Target, a RelE/ParE family type II toxin from Petrotogaceae: MTLIYTKKLKKYIDKLSSSSKREDKITVAEIFRILDLLENKVYLLSYPYSKILSGYKYKSINLRELRIESNVPIRIFYFIKNNEVIVLFDYKIKKSRKLGDTVLNPIFQKMKNLIDEMEE

Starting antibody Fv: VH: QVQLVQSGAEVKKPGSSVKVSCKASGGTFSFFTISWVRQAPGQGLEYLGYIFPFRNTKRYNQKFKGRVTITADKSTSTAYMELSSLRSEDTAVYYCARLDLYVIDDDGIDYWGQGTMVTVSS VL: DVVMTQSPLSLPVTLGQPASISCRSSQSLKSSTFPGPVYWFQQRPGQSPRRLIYKDSKRASGVPDRFSGSGSGTDFTLKISRVEAEDVGVYYCMQAASSPPTFGQGTKLEIK

Here is the predicted structure of the unmutated complex.
Amino acid sequence: MTLIYTKKLKKYIDKLSSSSKREDKITVAEIFRILDLLENKVYLLSYPYSKILSGYKYKSINLRELRIESNVPIRIFYFIKNNEVIVLFDYKIKKSRKLGDTVLNPIFQKMKNLIDEMEE
Amino acid sequence: QVQLVQSGAEVKKPGSSVKVSCKASGGTFSFFTISWVRQAPGQGLEYLGYIFPFRNTKRYNQKFKGRVTITADKSTSTAYMELSSLRSEDTAVYYCARLDLYVIDDDGIDYWGQGTMVTVSS
Amino acid sequence: DVVMTQSPLSLPVTLGQPASISCRSSQSLKSSTFPGPVYWFQQRPGQSPRRLIYKDSKRASGVPDRFSGSGSGTDFTLKISRVEAEDVGVYYCMQAASSPPTFGQGTKLEIK
Repeated sequence: MTLIYTKKLKKYIDKLSSSSKREDKITVAEIFRILDLLENKVYLLSYPYSKILSGYKYKSINLRELRIESNVPIRIFYFIKNNEVIVLFDYKIKKSRKLGDTVLNPIFQKMKNLIDEMEE
Repeated sequence: QVQLVQSGAEVKKPGSSVKVSCKASGGTFSFFTISWVRQAPGQGLEYLGYIFPFRNTKRYNQKFKGRVTITADKSTSTAYMELSSLRSEDTAVYYCARLDLYVIDDDGIDYWGQGTMVTVSS
Repeated sequence: DVVMTQSPLSLPVTLGQPASISCRSSQSLKSSTFPGPVYWFQQRPGQSPRRLIYKDSKRASGVPDRFSGSGSGTDFTLKISRVEAEDVGVYYCMQAASSPPTFGQGTKLEIK
């Protein structure tokens, strides 16, 4: 499948890639490893590496997260369109065990906006 | 800011090879597509191929399959295009460009190298 | 590879008048993977190309609003509502729906 990115996510990964900190280099390496698996083996990516976020569905498309469990826990939010395209559009640095609706509702709204823009 | 700086002009004999470099700065080399485009004197633009260095994904224009090789070195943020079995009709300016074809909300900014003139003469 | 065919190849236009350039693909460019697979580039004399239109109809940063793109399927159009002297140059369409991207032959716009 083809991976497509938003500028927000790309800028974040660019920042990590340019960092001299060892922890950021380890995080980038893990992100790249998971993205490689996602592109080539989407149907094999399940918990604990990827998860569908129940209750966040729009036009038959589920909000999904990649779970980056390196030095700094990161969630990368994505959706799959037409079984052809994977759109990676946002991220959160996880400071607690669960992301609640206060965090997820804005992310879901961004997903809905992107889906509507893609259909214009 | 993104900058693409290409290697200098080359004069080559038919049957030889040329390798043009394109050094990227001011961004994450791994996450943008480096495209190679040429323009013969007085002619239109011709797409040679691209590399996505993060994935080492390469695609070539079928016209040049077997003669063009596109590579990247992540450690130096440099892409390369090598054209072999050179002919006089390969005389052209060779550009590298970042066109950001895999970003859904891009701002429509492209980045072009300065071009590298390759002259093939006997 | 997808072949992009431009017409006309030469376009003399009177200053202040509209101009229209068409581009036709050898196969349907369905946007099932990406919204808007067609790009338009301008190359002024002696310069590197620059992007005018991306994703069929979106103007690149700094491009005047007299430029517009439209089309779908196999037929795509670049329009200039009022041609200015600075618009002289060669215009190229490019498809990015099928890999690798491919350019049309170019349309030379001149002031007559």

The site combines a target strand, Thr2 to Tyr5, with helical surfaces carrying Lys7, Lys10, Asp14, Phe32, Leu35, Asp36 and Glu39. CDR-H3 forms backbone hydrogen bonds with the strand, while CDR-H1 and CDR-H2 meet the helices. Numbering is sequential along each chain. All structures and binding outcomes here are computed predictions, not measurements.

## Variant 1

Is light-chain Thr33Met expected to bind worse than the start?

Prediction: No, about equally. This CDR-L1 residue trades a hydrogen bond to target Glu84 for contact with target Val85, apparently an even exchange. The start remains the current lead.

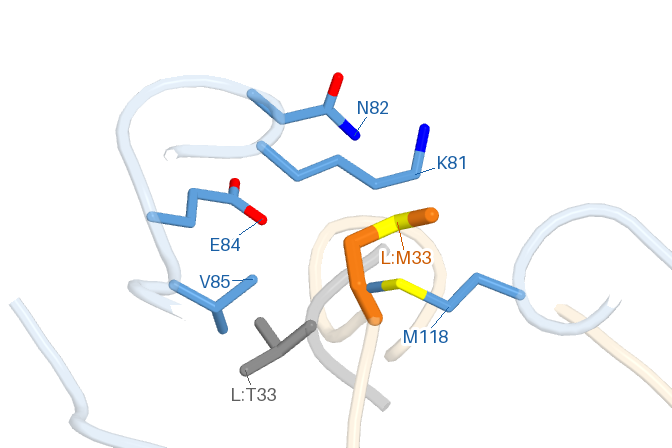
Light-chain Thr33Met near target Glu84 and Val85, with the old side chain gray, the new orange and target residues blue. These views use one predicted model apiece and draw its polar contacts as dashes; the discussion ignores those that don't recur across predictions.

## Variant 2

Is heavy-chain Phe32Asn + Arg55Asn + Tyr102Pro worth making?

Prediction: Probably not; binding is predicted to fall. Asn32 gains a hydrogen bond to target Lys10, but Asn55 replaces salt bridges to target Asp36 and Glu39 with a hydrogen bond to Glu39, and Pro102 loses target Thr2. The losses plausibly outweigh the gain.

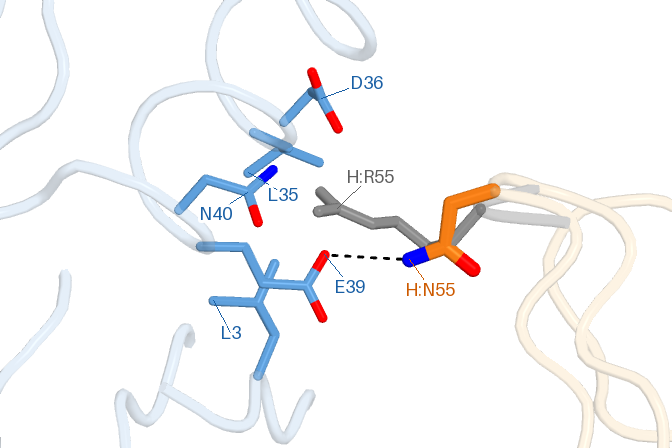
Heavy-chain Arg55Asn near target Leu35, Asp36 and Glu39.

## Variant 3

Does heavy-chain Tyr102Pro + light-chain Phe34Leu reduce the modelled hold?

Prediction: Yes, greatly. Both original rings lie near target Thr2, but the variant cannot be placed reliably, so no new contacts explain the drop or assign it to either mutation.

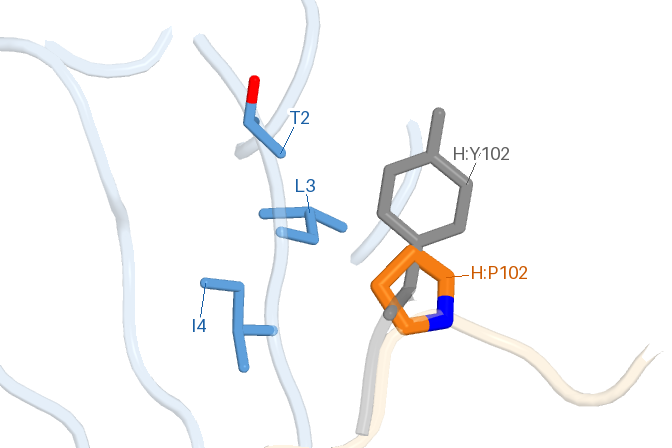
Heavy-chain Tyr102Pro near target Thr2, Leu3 and Ile4.

## Variant 4

Is heavy-chain Arg55Asn + light-chain Ser31Gly expected to bind worse?

Prediction: Yes, worse. Light-chain position 31 has no stable contact either way, which points to CDR-H2. Neutral Asn55 still hydrogen-bonds to target Glu39, but lacks arginine's attraction to the acidic patch and its bond to the target Leu35 backbone.

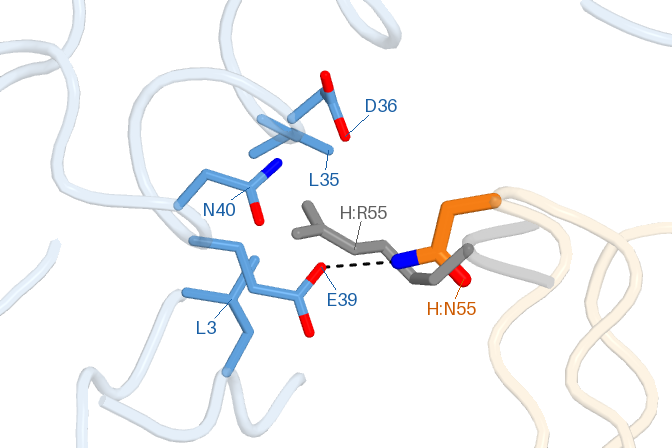
Heavy-chain Arg55Asn beside target Asp36 and Glu39.

## Variant 5

Is heavy-chain Phe52Leu + Tyr102Trp + Asp106Asn worth it?

Prediction: Not for binding; little change is expected. Leu52 gives up target Tyr5, Trp102 preserves tyrosine's contacts, and position 106 still only grazes target Lys7. Position 102 seems to tolerate another aromatic side chain.

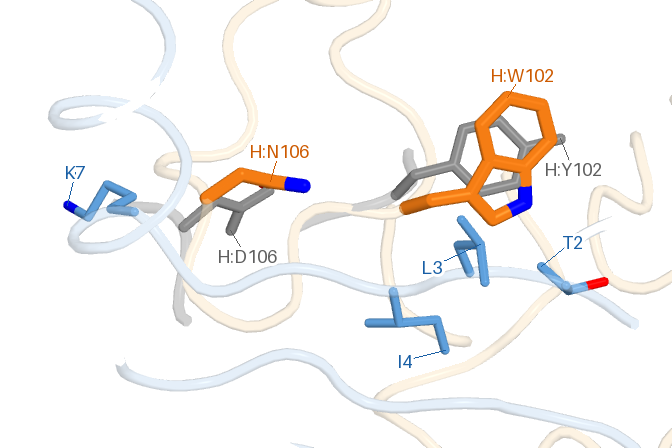
Heavy-chain Tyr102Trp + Asp106Asn near target Thr2 and Lys7.

## Variant 6

Does heavy-chain Asp105Gln loosen the modelled hold?

Prediction: Yes, severely. Asp105 in CDR-H3 rests against target Thr6 and Lys7 and hydrogen-bonds to the Lys7 backbone. Glutamine yields no dependable structure, suggesting that a short acidic side chain suits this spot.

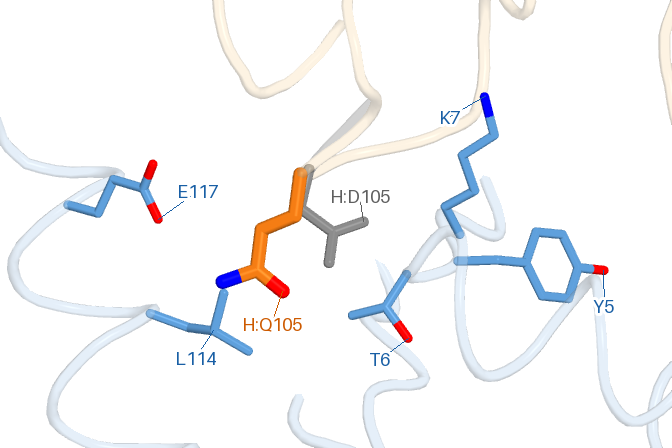
Heavy-chain Asp105Gln near target Thr6 and Lys7.

## Variant 7

Is heavy-chain Thr28Ser + Phe52Gln + light-chain Ser32Gln expected to bind worse?

Prediction: No, better, and it becomes the current lead. The contacts do not explain why: Ser28 engages target Asp14 less, Gln52 leaves target Tyr5, and light-chain Gln32 loses a faint touch on target Asn82 and Glu84.

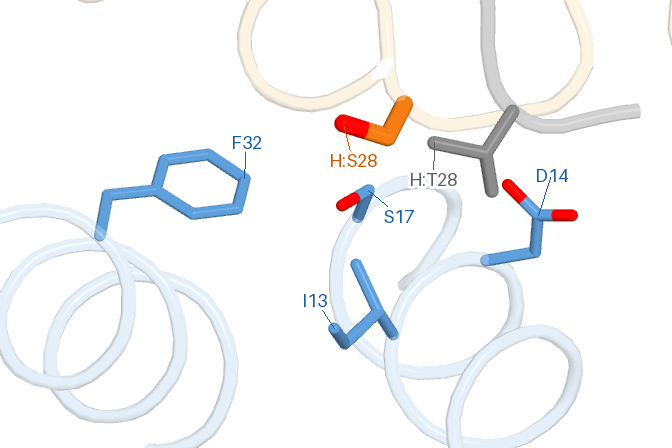
Heavy-chain Thr28Ser near target Asp14 and Ser17.

## Variant 8

Would heavy-chain Ser30Trp + light-chain Gln32Phe pay off?

Prediction: Not for binding, which is expected to stay similar. Trp30 reaches target Phe32, and the new light-chain ring brushes target Glu84. These added contacts apparently contribute little, and neither mutation is kept.

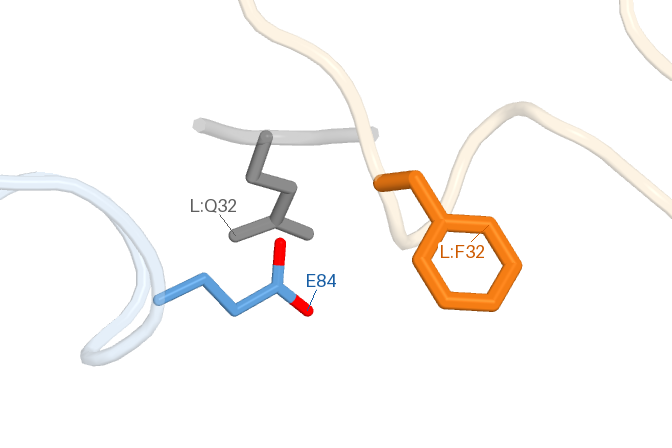
Light-chain Gln32Phe near target Glu84, with the old binder overlaid on the new pose.

## Variant 9

Does heavy-chain Phe32Asn + Tyr102Phe reduce the modelled hold?

Prediction: No, the hold becomes firmer, and both mutations join the current lead. In CDR-H1, Asn32 hydrogen-bonds to target Lys10, where phenylalanine merely rested. In CDR-H3, Phe102 keeps its backbone bond and extends its packing from target Thr2 to Ile4 and Tyr5. A polar partner for lysine and a less polar ring on the strand may both help, despite lost salt bridges to target Asp36 and Lys10.

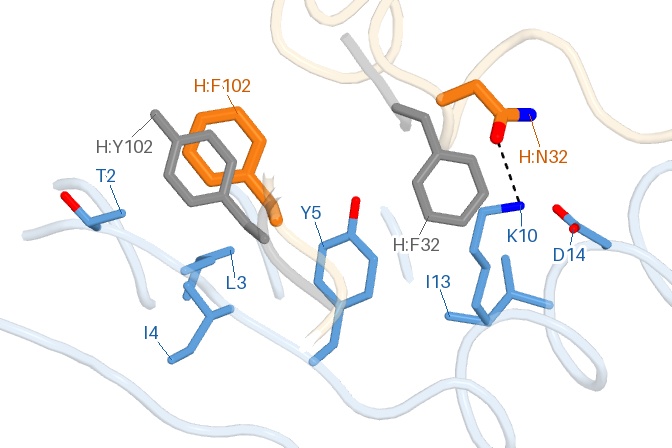
Heavy-chain Phe32Asn + Tyr102Phe near target Ile4, Tyr5 and Lys10.

## Variant 10

Is heavy-chain Ser30Trp alone expected to bind worse?

Prediction: No, about equally. Ser30 already contacts target Phe32 in the current lead. Tryptophan does too, but heavy-chain Phe31 loses that contact and its bond to target Tyr5, so the bulk seems to bring no net benefit. Serine stays.

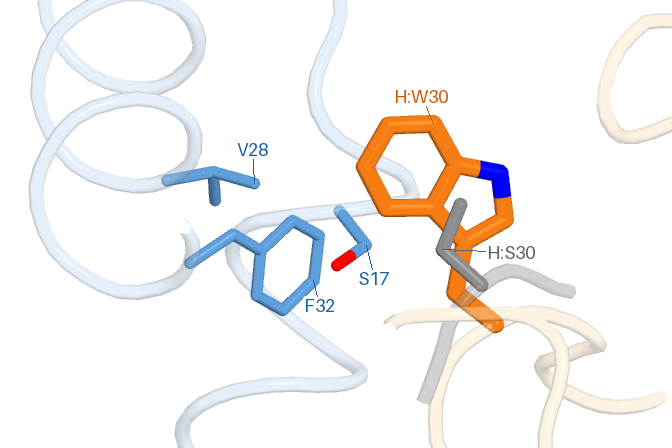
Heavy-chain Ser30Trp near target Ser17, Val28 and Phe32.

## Variant 11

Is heavy-chain Val103Trp worth making?

Prediction: Probably not; binding is predicted to fall sharply. Valine fits against target Tyr5, Lys7 and Lys10. Tryptophan exchanges Lys7 for Thr6, while its CDR-H3 neighbours Phe102 and Ile104 lose their packing against target Tyr5. The large ring probably crowds a snug fit.

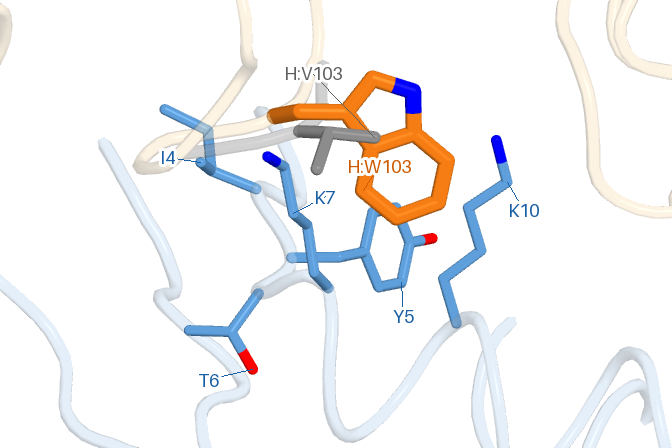
Heavy-chain Val103Trp near target Tyr5, Lys7 and Lys10.

## Variant 12

Does light-chain Phe34Leu alone weaken the modelled hold?

Prediction: No, it grows firmer, and Leu34 enters the current lead. Phenylalanine lies against target Ile4, whereas leucine only skims Thr2 and Ile4, so the contacts leave the gain unexplained. Variant 3's drop now looks more attributable to its proline or to the combination.

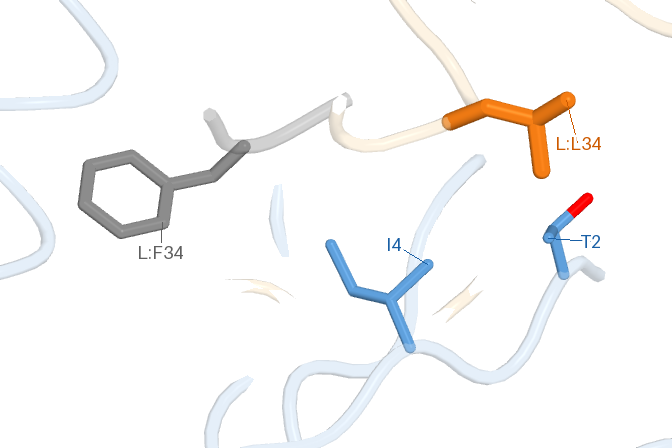
Light-chain Phe34Leu near target Thr2 and Ile4, with the old binder overlaid on the new pose.

## Variant 13

Is heavy-chain Thr33Pro + Gln52Phe + Phe102Tyr expected to bind worse?

Prediction: Yes, far worse. Pro33 loses a slight contact with target Tyr5, Phe52 regains packing there, and Tyr102 shifts its packing from Tyr5 to target Ile4. Reversing parts of earlier gains may hurt, and proline may strain CDR-H1, but these effects cannot be separated.

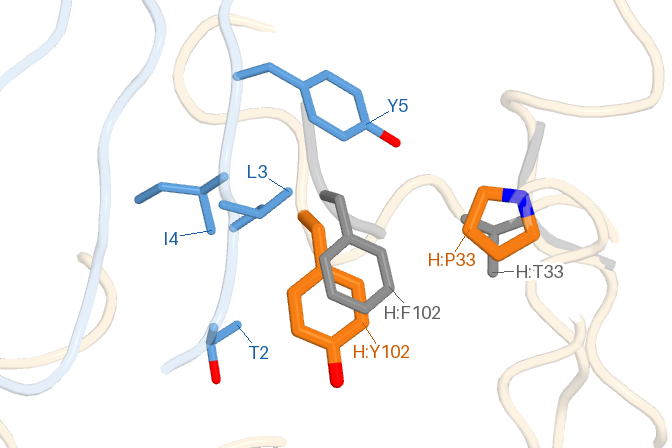
Heavy-chain Thr33Pro + Phe102Tyr near target Thr2, Ile4 and Tyr5.

## Variant 14

Is heavy-chain Phe102Lys + light-chain Pro35Gly worth it?

Prediction: Probably not; weaker binding is predicted. Lys102 keeps the backbone bond and lies along target Ile4 and Tyr5 but leaves Thr2, while Gly35 loses proline's contact with target Ile4. Flexible residues probably cover this strand less well than rings.

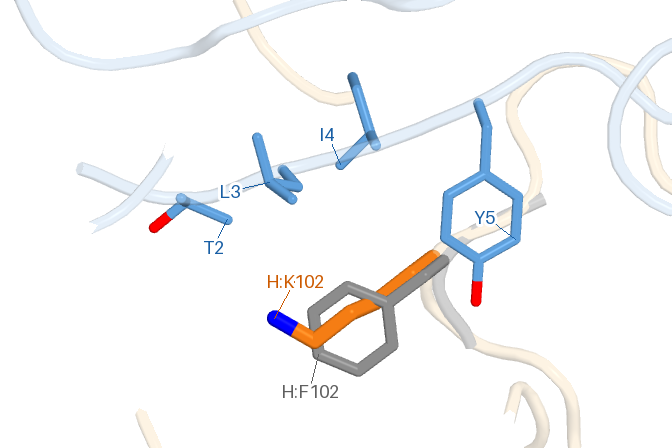
Heavy-chain Phe102Lys near target Thr2, Ile4 and Tyr5.

## Variant 15

Does heavy-chain Asn32Trp + Phe54Trp + Ile104Leu reduce the modelled hold?

Prediction: Yes, by a wide margin. Trp32 forfeits the hydrogen bond to target Lys10, Trp54 adds target Leu3, and the Leu104 side chain leaves target Tyr5 for Leu114 and Met118. The new hydrophobic contacts apparently cannot compensate.

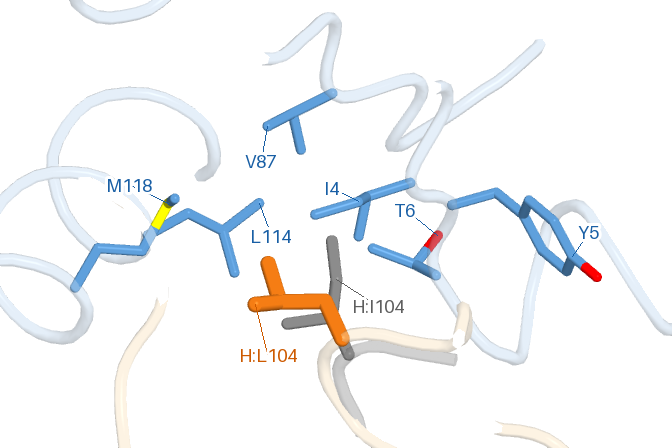
Heavy-chain Ile104Leu near target Tyr5, Leu114 and Met118.

## Variant 16

Is heavy-chain Phe54Gln expected to bind worse?

Prediction: Yes, worse. The CDR-H2 ring spans target Phe32 and Leu35, whereas glutamine retains only Phe32, and CDR-H3 packing against target Tyr5 also diminishes. A polar amide seems a poor match for this hydrophobic patch.

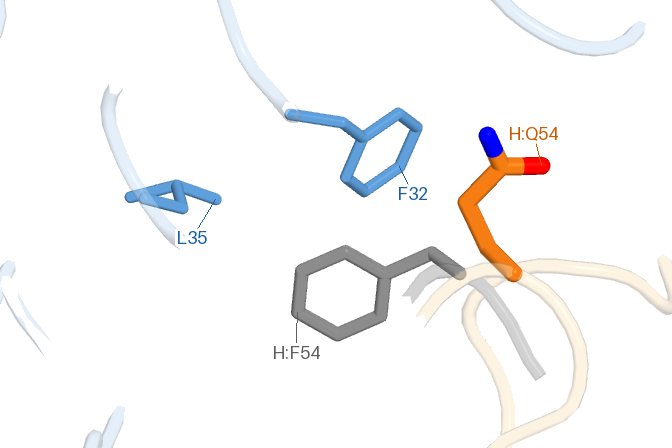
Heavy-chain Phe54Gln near target Phe32 and Leu35.

## Variant 17

Would heavy-chain Phe102Met + Asp105Met + light-chain Pro35Val pay off?

Prediction: Probably not; a large loss of binding is predicted. Met102 retains only its backbone bond, Met105 loses the hydrogen bond to target Lys7, and Val35 leaves target Ile4. Variant 6 suggests that removing aspartate could account for much of this.

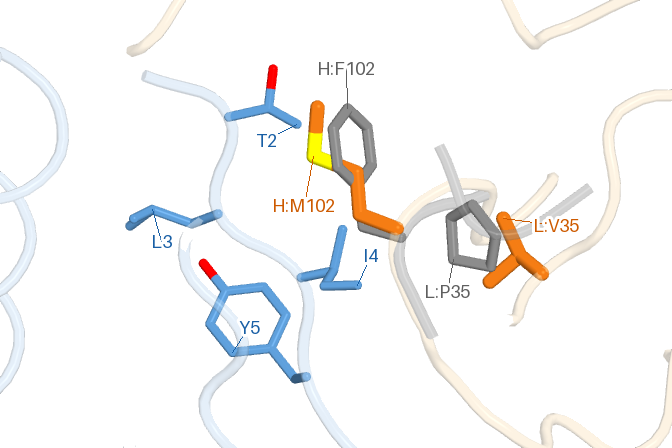
Heavy-chain Phe102Met + light-chain Pro35Val near target Thr2, Ile4 and Tyr5.

## What the predictions favor

Variant 12 is the best design, predicted to bind far better than the start. It carries heavy-chain Thr28Ser + Phe32Asn + Phe52Gln + Tyr102Phe and light-chain Ser32Gln + Phe34Leu.

Final sequence: VH: QVQLVQSGAEVKKPGSSVKVSCKASGGSFSFNTISWVRQAPGQGLEYLGYIQPFRNTKRYNQKFKGRVTITADKSTSTAYMELSSLRSEDTAVYYCARLDLFVIDDDGIDYWGQGTMVTVSS VL: DVVMTQSPLSLPVTLGQPASISCRSSQSLKSQTLPGPVYWFQQRPGQSPRRLIYKDSKRASGVPDRFSGSGSGTDFTLKISRVEAEDVGVYYCMQAASSPPTFGQGTKLEIK

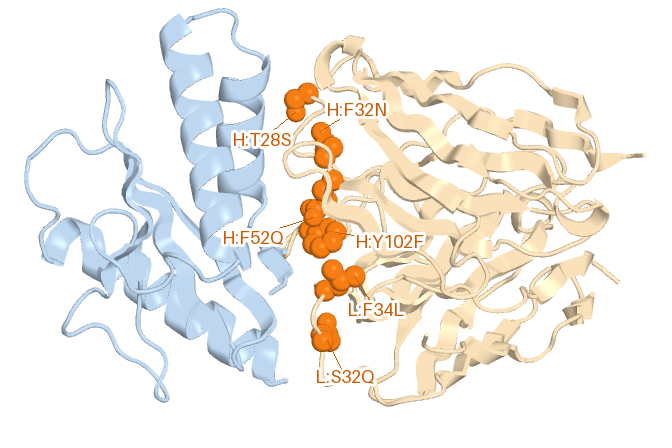
The final complex, with the target pale blue, the binder pale orange and mutated side chains as orange spheres.

The predictions favor a CDR-H3 whose backbone pairs with target Tyr5, with heavy-chain Phe102, compact Val103 and branched Ile104 around that residue and short, acidic Asp105 at the target Lys7 backbone. Elsewhere on the heavy chain, they favor aromatic Phe31 and Phe54 on the hydrophobic helical patch, positive Arg55 beside target Glu39, and probably small polar residues at 28 and 32 for target Asp14 and Lys10. On the light chain, they prefer leucine to phenylalanine at 34, and probably proline at 35.

They disfavor bulk at heavy-chain 103, a polar residue at 54, loss of charge at 55 or 105 and, judging only from combined mutations, a nonaromatic residue at 102. Larger side chains that simply add contacts bring no predicted gain here.